Client: The target is the surface-adhesin protein E-like domain-containing protein from Nitrospirota.

Target sequence: MYDQGIQMTRLFLVAIVLLSSAPAYAEWVKVSDGDEVGRTVYVNPATIRRNSNLVKMWQLYDYKTVQTVGGTRFLTAEEQWEFDCAEERGRVLALKEFSGNMASGTMVYTNSEVGKWVPIMPGTTGQTVWNVACRKD

Starting nanobody, numbered sequentially along the chain: QLQLVESGGGLVQAGGSLRLSCTASGSVYAMGWFRQGPGKEREFVASIRWSDGSTYYADSVKGRFTISRDNAKNTLYLQMNSLKSEDTAVYYCAALTRIRGADLTAHWGKGTRVTVSS

The predicted pose of the binder on its target:
Amino acid sequence: MYDQGIQMTRLFLVAIVLLSSAPAYAEWVKVSDGDEVGRTVYVNPATIRRNSNLVKMWQLYDYKTVQTVGGTRFLTAEEQWEFDCAEERGRVLALKEFSGNMASGTMVYTNSEVGKWVPIMPGTTGQTVWNVACRKD
Amino acid sequence: QLQLVESGGGLVQAGGSLRLSCTASGSVYAMGWFRQGPGKEREFVASIRWSDGSTYYADSVKGRFTISRDNAKNTLYLQMNSLKSEDTAVYYCAALTRIRGADLTAHWGKGTRVTVSS
């Protein structure tokens, strides 16, 4: 009397995860191949925060070669900027620098001192980022 | 401190020409010209990206003004042709310098006056 019915339990996988549906999540979106220093510029539209004419947004600069500033060596700078869409100017609110590309590695520098307002000068990367932050309507 | 020294303004008849110069005392990320007419807000005129020399113009000056640079002299120029009375303004040289990362500082010249008479 050895035969026993075997019940097969199917494991689902669910892994379906899994879909937790990448929320349209915060992904860096390339907006410029930057300037001749081998820098690529990204923005994160999911970080846009609007208050009247003032708009905050995070942007990222990714470098092909190591940058050295004040003894700090980095390949990525992440920056939160505030843009004044009425006066066409911007200022930095926060800066983070990372040892690896695309914010990988370790954070090697950070500063949250609010910068001075600078004009958005047409033809610069600043105008490109400003146009994203200040989209008309 | 970065210094900007402008020259070349003056009085000119409508249809005439002037050339403005601006010499920067140090490295710049971008330079350009802004102007402020009587009773008006400062407005963009033209700019040049220092890395590749690309130029940009306000619509009101396209075809009449030419911005250029001399890298060896660290000098920005604005050739203004076919001047009109509405070009009357104080012209300011502006430069952006890099502090760290993308943190920029704006520097302004003292301005040079251009008066276009009819």

Consultant: All structures and binding outcomes here are computed predictions, not measurements.

Client: How would you categorise serine in place of the binder's Ala102: affinity-enhancing, affinity-reducing or affinity-neutral?

Consultant: Affinity-neutral, as predicted. Alanine rests against the target's Tyr61, and its backbone hydrogen-bonds to the target's Glu79. Serine keeps both contacts and adds hydroxyl bonds to the same residues, while binder Ser47 loses touch with target Met121. The new bonds may only repay the cost of taking a hydroxyl out of water. The starting design remains our reference, the best so far.

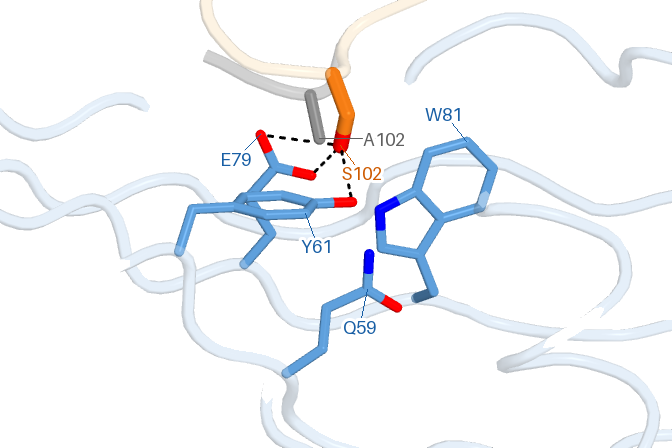
Serine in place of Ala102, with the old side chain gray, the new one orange, and target residues Gln59, Tyr61, Glu79 and Trp81 blue. In every panel, a dashed line is a polar contact in that particular model; the description keeps to bonds found in a majority of the models.

Client: What is the effect on affinity of tryptophan in place of the binder's Ala94, with tyrosine in place of Leu104?

Consultant: Predicted affinity decreases sharply. Ala94 only grazes the target's Met121, and Leu104 the target's Trp81 and Val118. The larger rings may not fit, but this variant cannot be placed reliably on the target, and neither replacement can be blamed individually.

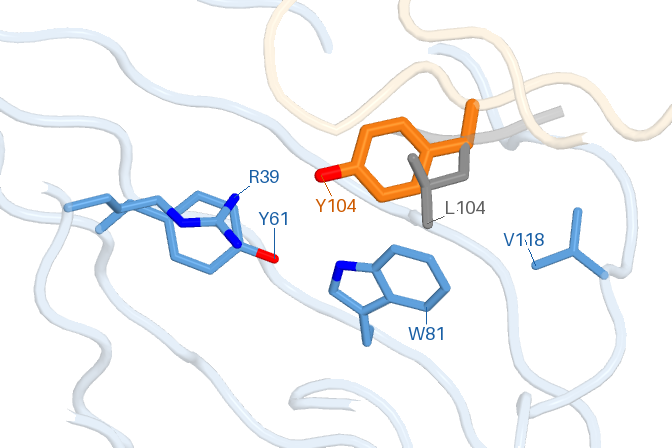
Tyrosine in place of Leu104, with target Arg39, Tyr61, Trp81 and Val118.

Client: Is leucine in place of the binder's Ala94, together with serine in place of Ala102, likely to strengthen binding?

Consultant: Yes, stronger binding is predicted. Leu94 reaches the target's Pro119 and Met121, a nonpolar stretch of loop that alanine hardly meets. Ser102 hydrogen-bonds to the target's Gln59, Tyr61, Glu79 and Trp81. Since serine alone is neutral, leucine probably makes the difference by filling a hydrophobic gap, though it may need the serine alongside. Both replacements enter the reference.

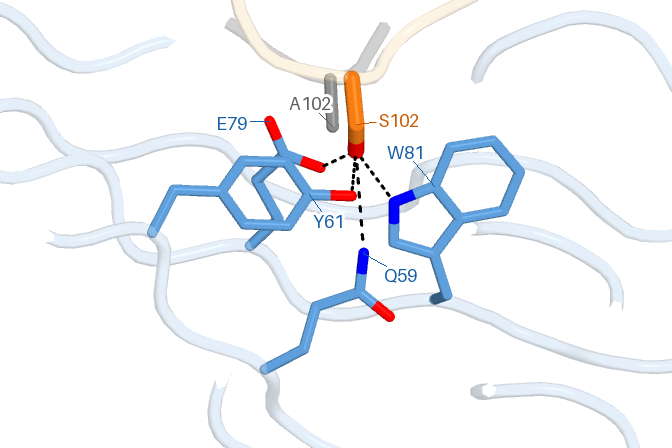
Serine in place of Ala102, with target Gln59, Tyr61, Glu79 and Trp81.

Client: Which category fits alanine in place of the binder's Thr55?

Consultant: Affinity-neutral in the prediction. Neither residue makes lasting contact with the target, so there seems little to gain or lose. Binder Ser102 drops its bond to target Gln59 without evident cost, and the reference keeps threonine.

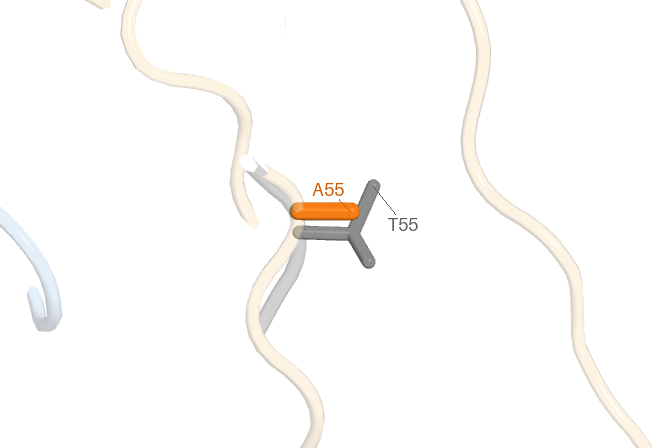
Alanine in place of Thr55, with no target residue near enough to show.

Client: How does affinity respond to tryptophan in place of the binder's Tyr29, plus serine in place of Gly101?

Consultant: Modelled affinity decreases. Tyr29 lies against the target's Thr124, whereas tryptophan merely brushes the target's Glu36 and Arg39. Ser101 gains a hydrogen bond to target Glu79, but neighbouring Ser102 loses its side-chain bonds to target Gln59 and Glu79 and its packing against Tyr61. The serines may compete for Glu79, though either replacement could be responsible. Neither is kept.

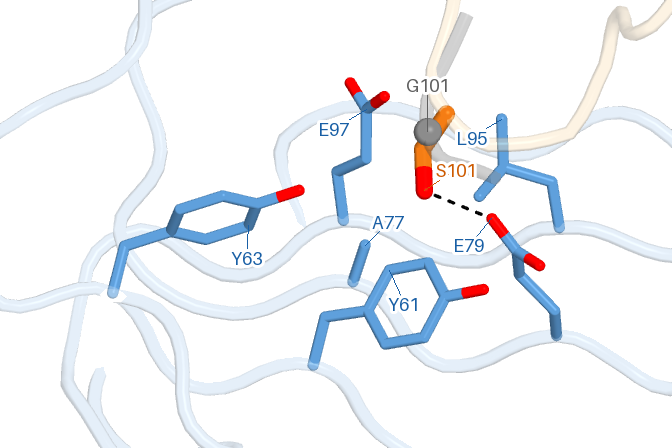
Serine in place of Gly101, with target residues including Tyr61, Tyr63 and Glu79.

Client: Is lysine in place of the binder's Arg100 likely to tighten binding?

Consultant: No, it is predicted to weaken it. Arginine lies along the target's Val69, Leu95 and Tyr109, hydrogen-bonds to its Thr72 and the Val69 backbone, and forms a salt bridge with its Glu97. Lysine preserves the packing but none of those polar links, and binder Ser102 loses bonds to target Gln59 and Trp81. Positive charge alone seems insufficient: arginine's flat tip can donate hydrogen bonds across a wider span.

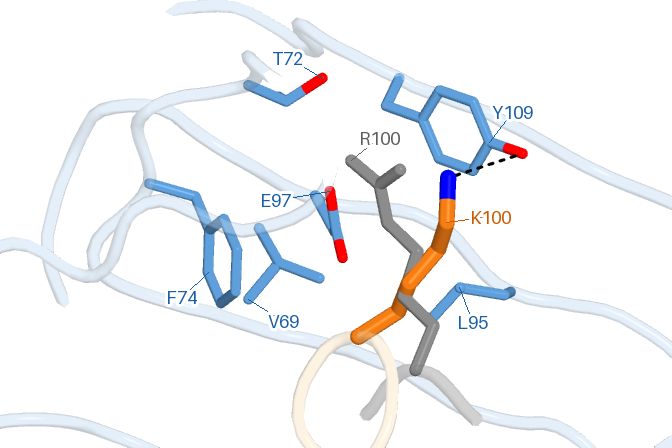
Lysine in place of Arg100, with target Val69, Thr72, Phe74, Leu95, Glu97 and Tyr109.

Client: How would you class leucine in place of the binder's Ser47?

Consultant: As affinity-reducing, by prediction. Both residues touch the target's Met121, but only serine hydrogen-bonds to the backbone of target Pro122. Although binder Phe34 and Phe44 gain contact with Met121, binder Tyr29, Arg49 and Leu94 lose their links to target Thr124, Gly123 and Pro119, respectively. The extra bulk probably disturbs the seating of the whole loop, so serine stays.

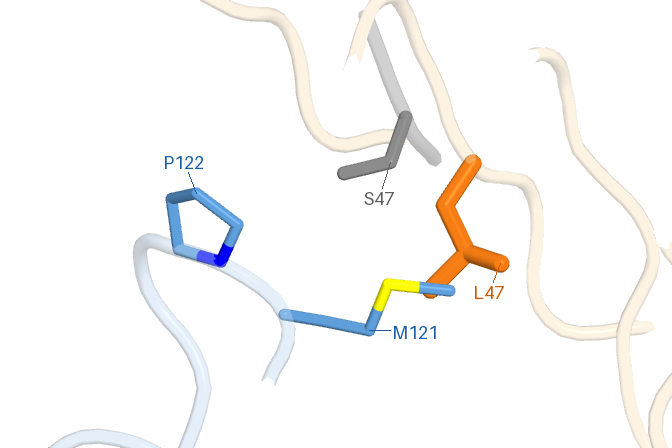
Leucine in place of Ser47, with target Met121 and Pro122.

Client: Evaluate the effect of tryptophan in place of the binder's Arg100.

Consultant: Computed affinity falls steeply. No dependable bound arrangement emerges, so there are no new contacts to read. Tryptophan cannot reproduce arginine's salt bridge to target Glu97, and its rigid rings may fit poorly. Together with the lysine variant, this suggests that the site needs arginine's shape as well as its charge.

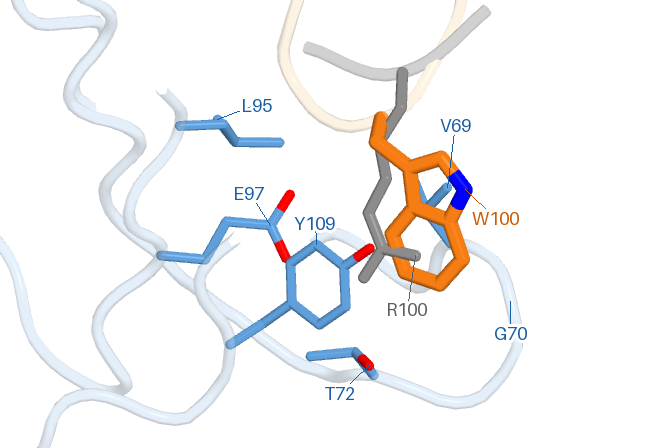
Tryptophan in place of Arg100, with target residues including Val69, Thr72, Glu97 and Tyr109.

Client: Is serine in place of the binder's Thr105 likely to strengthen binding?

Consultant: Yes, the prediction favors it. Threonine only skims the target's Val118, and serine, a methyl group smaller, has no consistent partner on the target. The contacts do not explain the gain. Ser105 joins the reference.

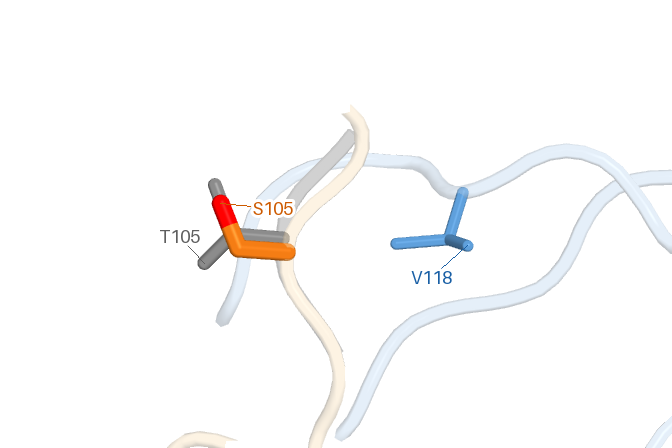
Serine in place of Thr105, with target Val118.

Client: What category does serine in place of the binder's Gly32 fall into?

Consultant: It is predicted to be affinity-reducing. Glycine scarcely meets the target's Met121, while serine sits against it, as binder Ala30 now does too. More contact is not necessarily better: a polar hydroxyl may be unwelcome beside methionine, or may take up room it needs. Glycine stays.

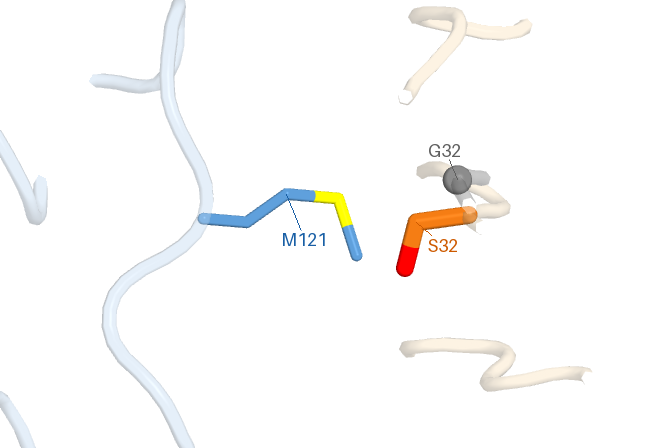
Serine in place of Gly32, with target Met121.

Client: What happens to affinity with lysine in place of the binder's Gly101?

Consultant: Predicted affinity drops greatly. Glycine sits lightly by the target's Arg39, Tyr63 and Glu79. Lysine forms a salt bridge with Glu79 and a hydrogen bond to target Tyr61, but brings its positive charge near Arg39, and the binder shifts. Despite new contacts elsewhere, binder Ser102 loses its packing against Tyr61 and its backbone bond to Glu79, and binder Asp103 leaves target Val92. Repulsion and displacement plausibly outweigh the salt bridge.

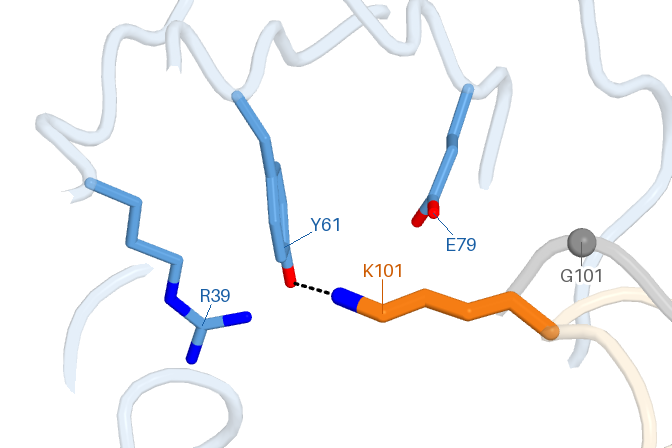
Lysine in place of Gly101, with the old binder overlaid on the new pose beside target Arg39, Tyr61 and Glu79.

Client: Would leucine in place of the binder's Tyr29, with histidine in place of Tyr56, be likely to strengthen binding?

Consultant: No, much weaker binding is expected. Leucine gives up Tyr29's contact with target Thr124, while histidine still covers target Pro122 and Gly123 as Tyr56 does. The visible loss is at position 29, but the smaller, more polar histidine ring could also contribute, and this variant cannot separate them. Both tyrosines remain.

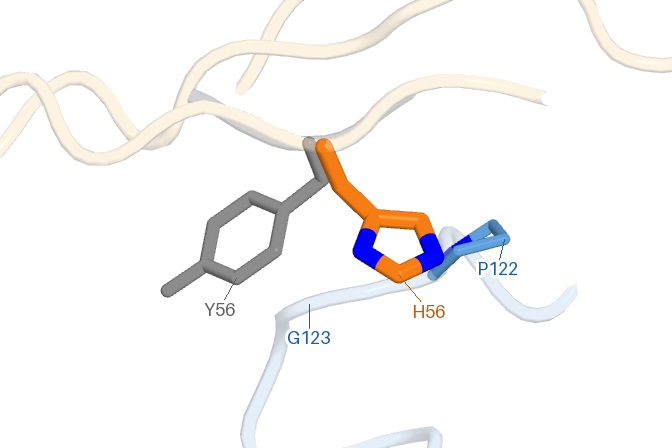
Histidine in place of Tyr56, with target Pro122 and Gly123.

Client: How would you categorise phenylalanine in place of the binder's Ser102?

Consultant: Affinity-reducing, as modelled. Phenylalanine retains the contact with target Tyr61 and the backbone bond to target Glu79, and also reaches the target's Arg39 and Trp81. No lost contact accounts for the decline. A large nonpolar ring may simply suit this partly polar site less well than a small residue does.

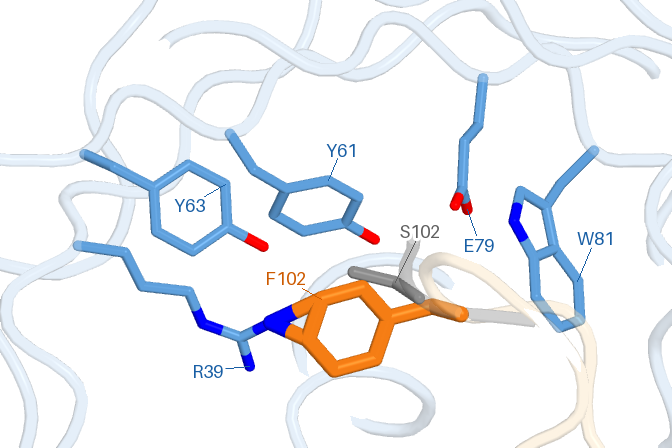
Phenylalanine in place of Ser102, with target Arg39, Tyr61, Tyr63, Glu79 and Trp81.

Client: Evaluate glutamate in place of the binder's Gly101.

Consultant: Computed affinity decreases. Where glycine makes only glancing contact, glutamate forms a salt bridge with target Arg39, hydrogen-bonds to target Tyr63 and leans against that ring and target Phe74. Binder Asp103 again loses target Val92. With both charges faring worse here, my inference is that glycine's small size or backbone freedom matters more than added bonds.

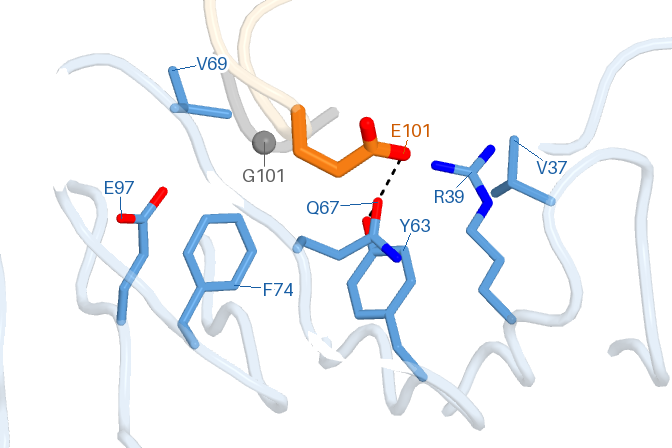
Glutamate in place of Gly101, with target residues including Arg39, Tyr63 and Phe74.

Client: Is tryptophan in place of the binder's Ala30, plus tyrosine in place of Met31, likely to improve binding?

Consultant: No, the pair is predicted to weaken it greatly. Trp30 presses against target Thr124, which alanine only grazes, and position 31 stays at the fringe of target Met121. Meanwhile binder Tyr29 loses Thr124, and binder Ser47 loses both Met121 and its bond to the target's Pro122 backbone. Bulk from either replacement, or both, may displace these established contacts.

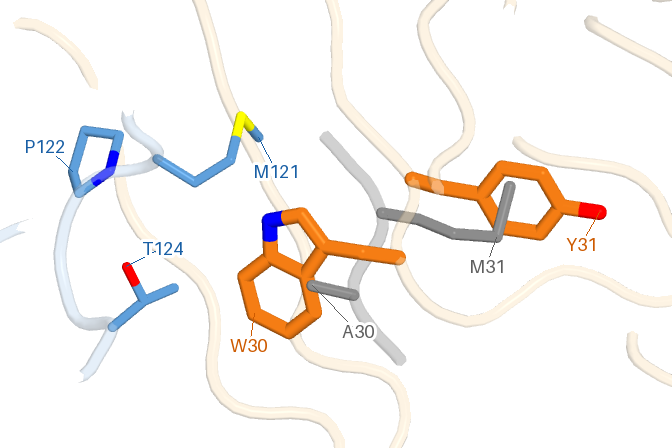
Tryptophan in place of Ala30 and tyrosine in place of Met31, with target Met121, Pro122 and Thr124.

Client: Where would you put leucine in place of the binder's Arg49: enhancing, reducing or neutral?

Consultant: Strongly affinity-enhancing, in the prediction. Arginine hydrogen-bonds to the backbone of target Gly123, and leucine trades that bond for packing against target Thr124. A compact nonpolar side chain may fit threonine's methyl group while avoiding the cost of immobilising and partly burying a long, charged one. Leu49 enters the reference.

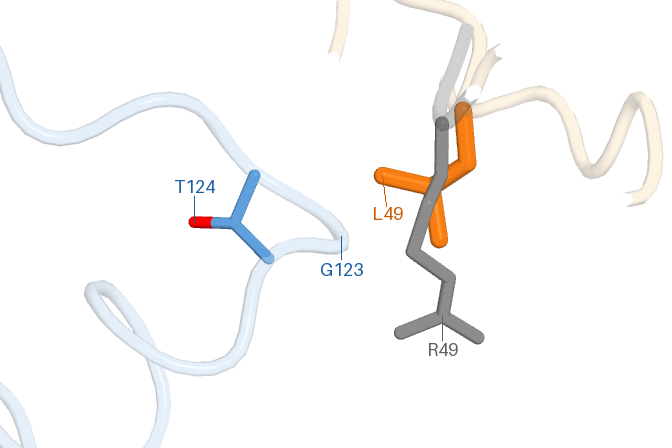
Leucine in place of Arg49, with target Gly123 and Thr124.

Client: What effect does methionine in place of the binder's Ser102 have?

Consultant: Predicted affinity decreases. Serine hydrogen-bonds to the target's Gln59, Glu79 and Trp81 and rests against its Tyr61. Methionine abandons all of these, including the backbone bond to Glu79, and lies instead against the target's Val92, Ala94, Leu95, Asn111 and Glu113. Binder Ala106 also gains target Val118, but the new packing apparently cannot replace the polar network. Serine stays.

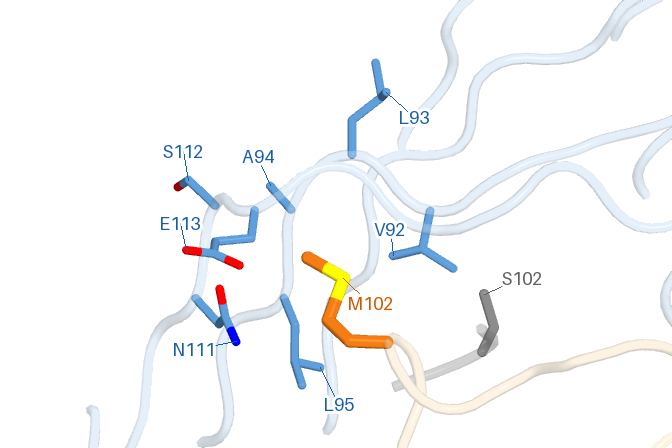
Methionine in place of Ser102, with the old binder overlaid on the new pose beside target residues including Val92, Ala94, Leu95, Asn111 and Glu113.

Client: Which design comes out best overall?

Consultant: The one with leucine in place of both Arg49 and Ala94, and serine in place of both Ala102 and Thr105. It is predicted to bind far better than the starting nanobody, and its interface is modelled with confidence.

Final sequence: QLQLVESGGGLVQAGGSLRLSCTASGSVYAMGWFRQGPGKEREFVASILWSDGSTYYADSVKGRFTISRDNAKNTLYLQMNSLKSEDTAVYYCLALTRIRGSDLSAHWGKGTRVTVSS

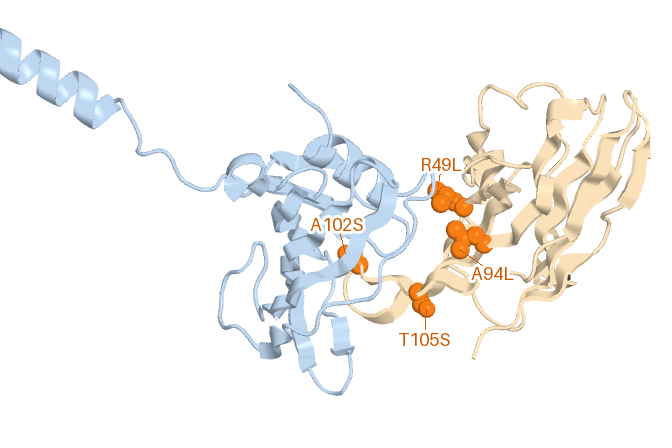
The whole final complex, with the target pale blue, the binder pale orange and the side chains that differ from the start as orange spheres.

Client: So what does this target want from a binder?

Consultant: The predictions favor a grip on two areas. Along the target's loop from Val118 to Thr124, they favor moderate hydrophobic bulk, with leucine at binder positions 49 and 94, alongside the contacts from binder Tyr29, Phe44, Tyr56, Leu96, Leu104 and Trp108. Small residues matter there too: serine at 47 to bond with the loop's backbone, and glycine at 32 beside target Met121.

On the target's strands, they favor arginine at binder position 100 for packing, hydrogen bonding and the salt bridge to target Glu97, glycine at 101, and a small residue at 102, where serine can bond with target Gln59, Glu79 and Trp81. Serine is also preferred to threonine at 105, for no clear structural reason.

They disfavor lysine or tryptophan at 100, either charge at 101, and large side chains at 47 or 102. Aromatic bulk at 30 and 31 or at 94 and 104, and replacement of Tyr29 or Tyr56, also look risky, though that evidence comes only from paired replacements. Added contacts tend not to pay when they displace ones already in place.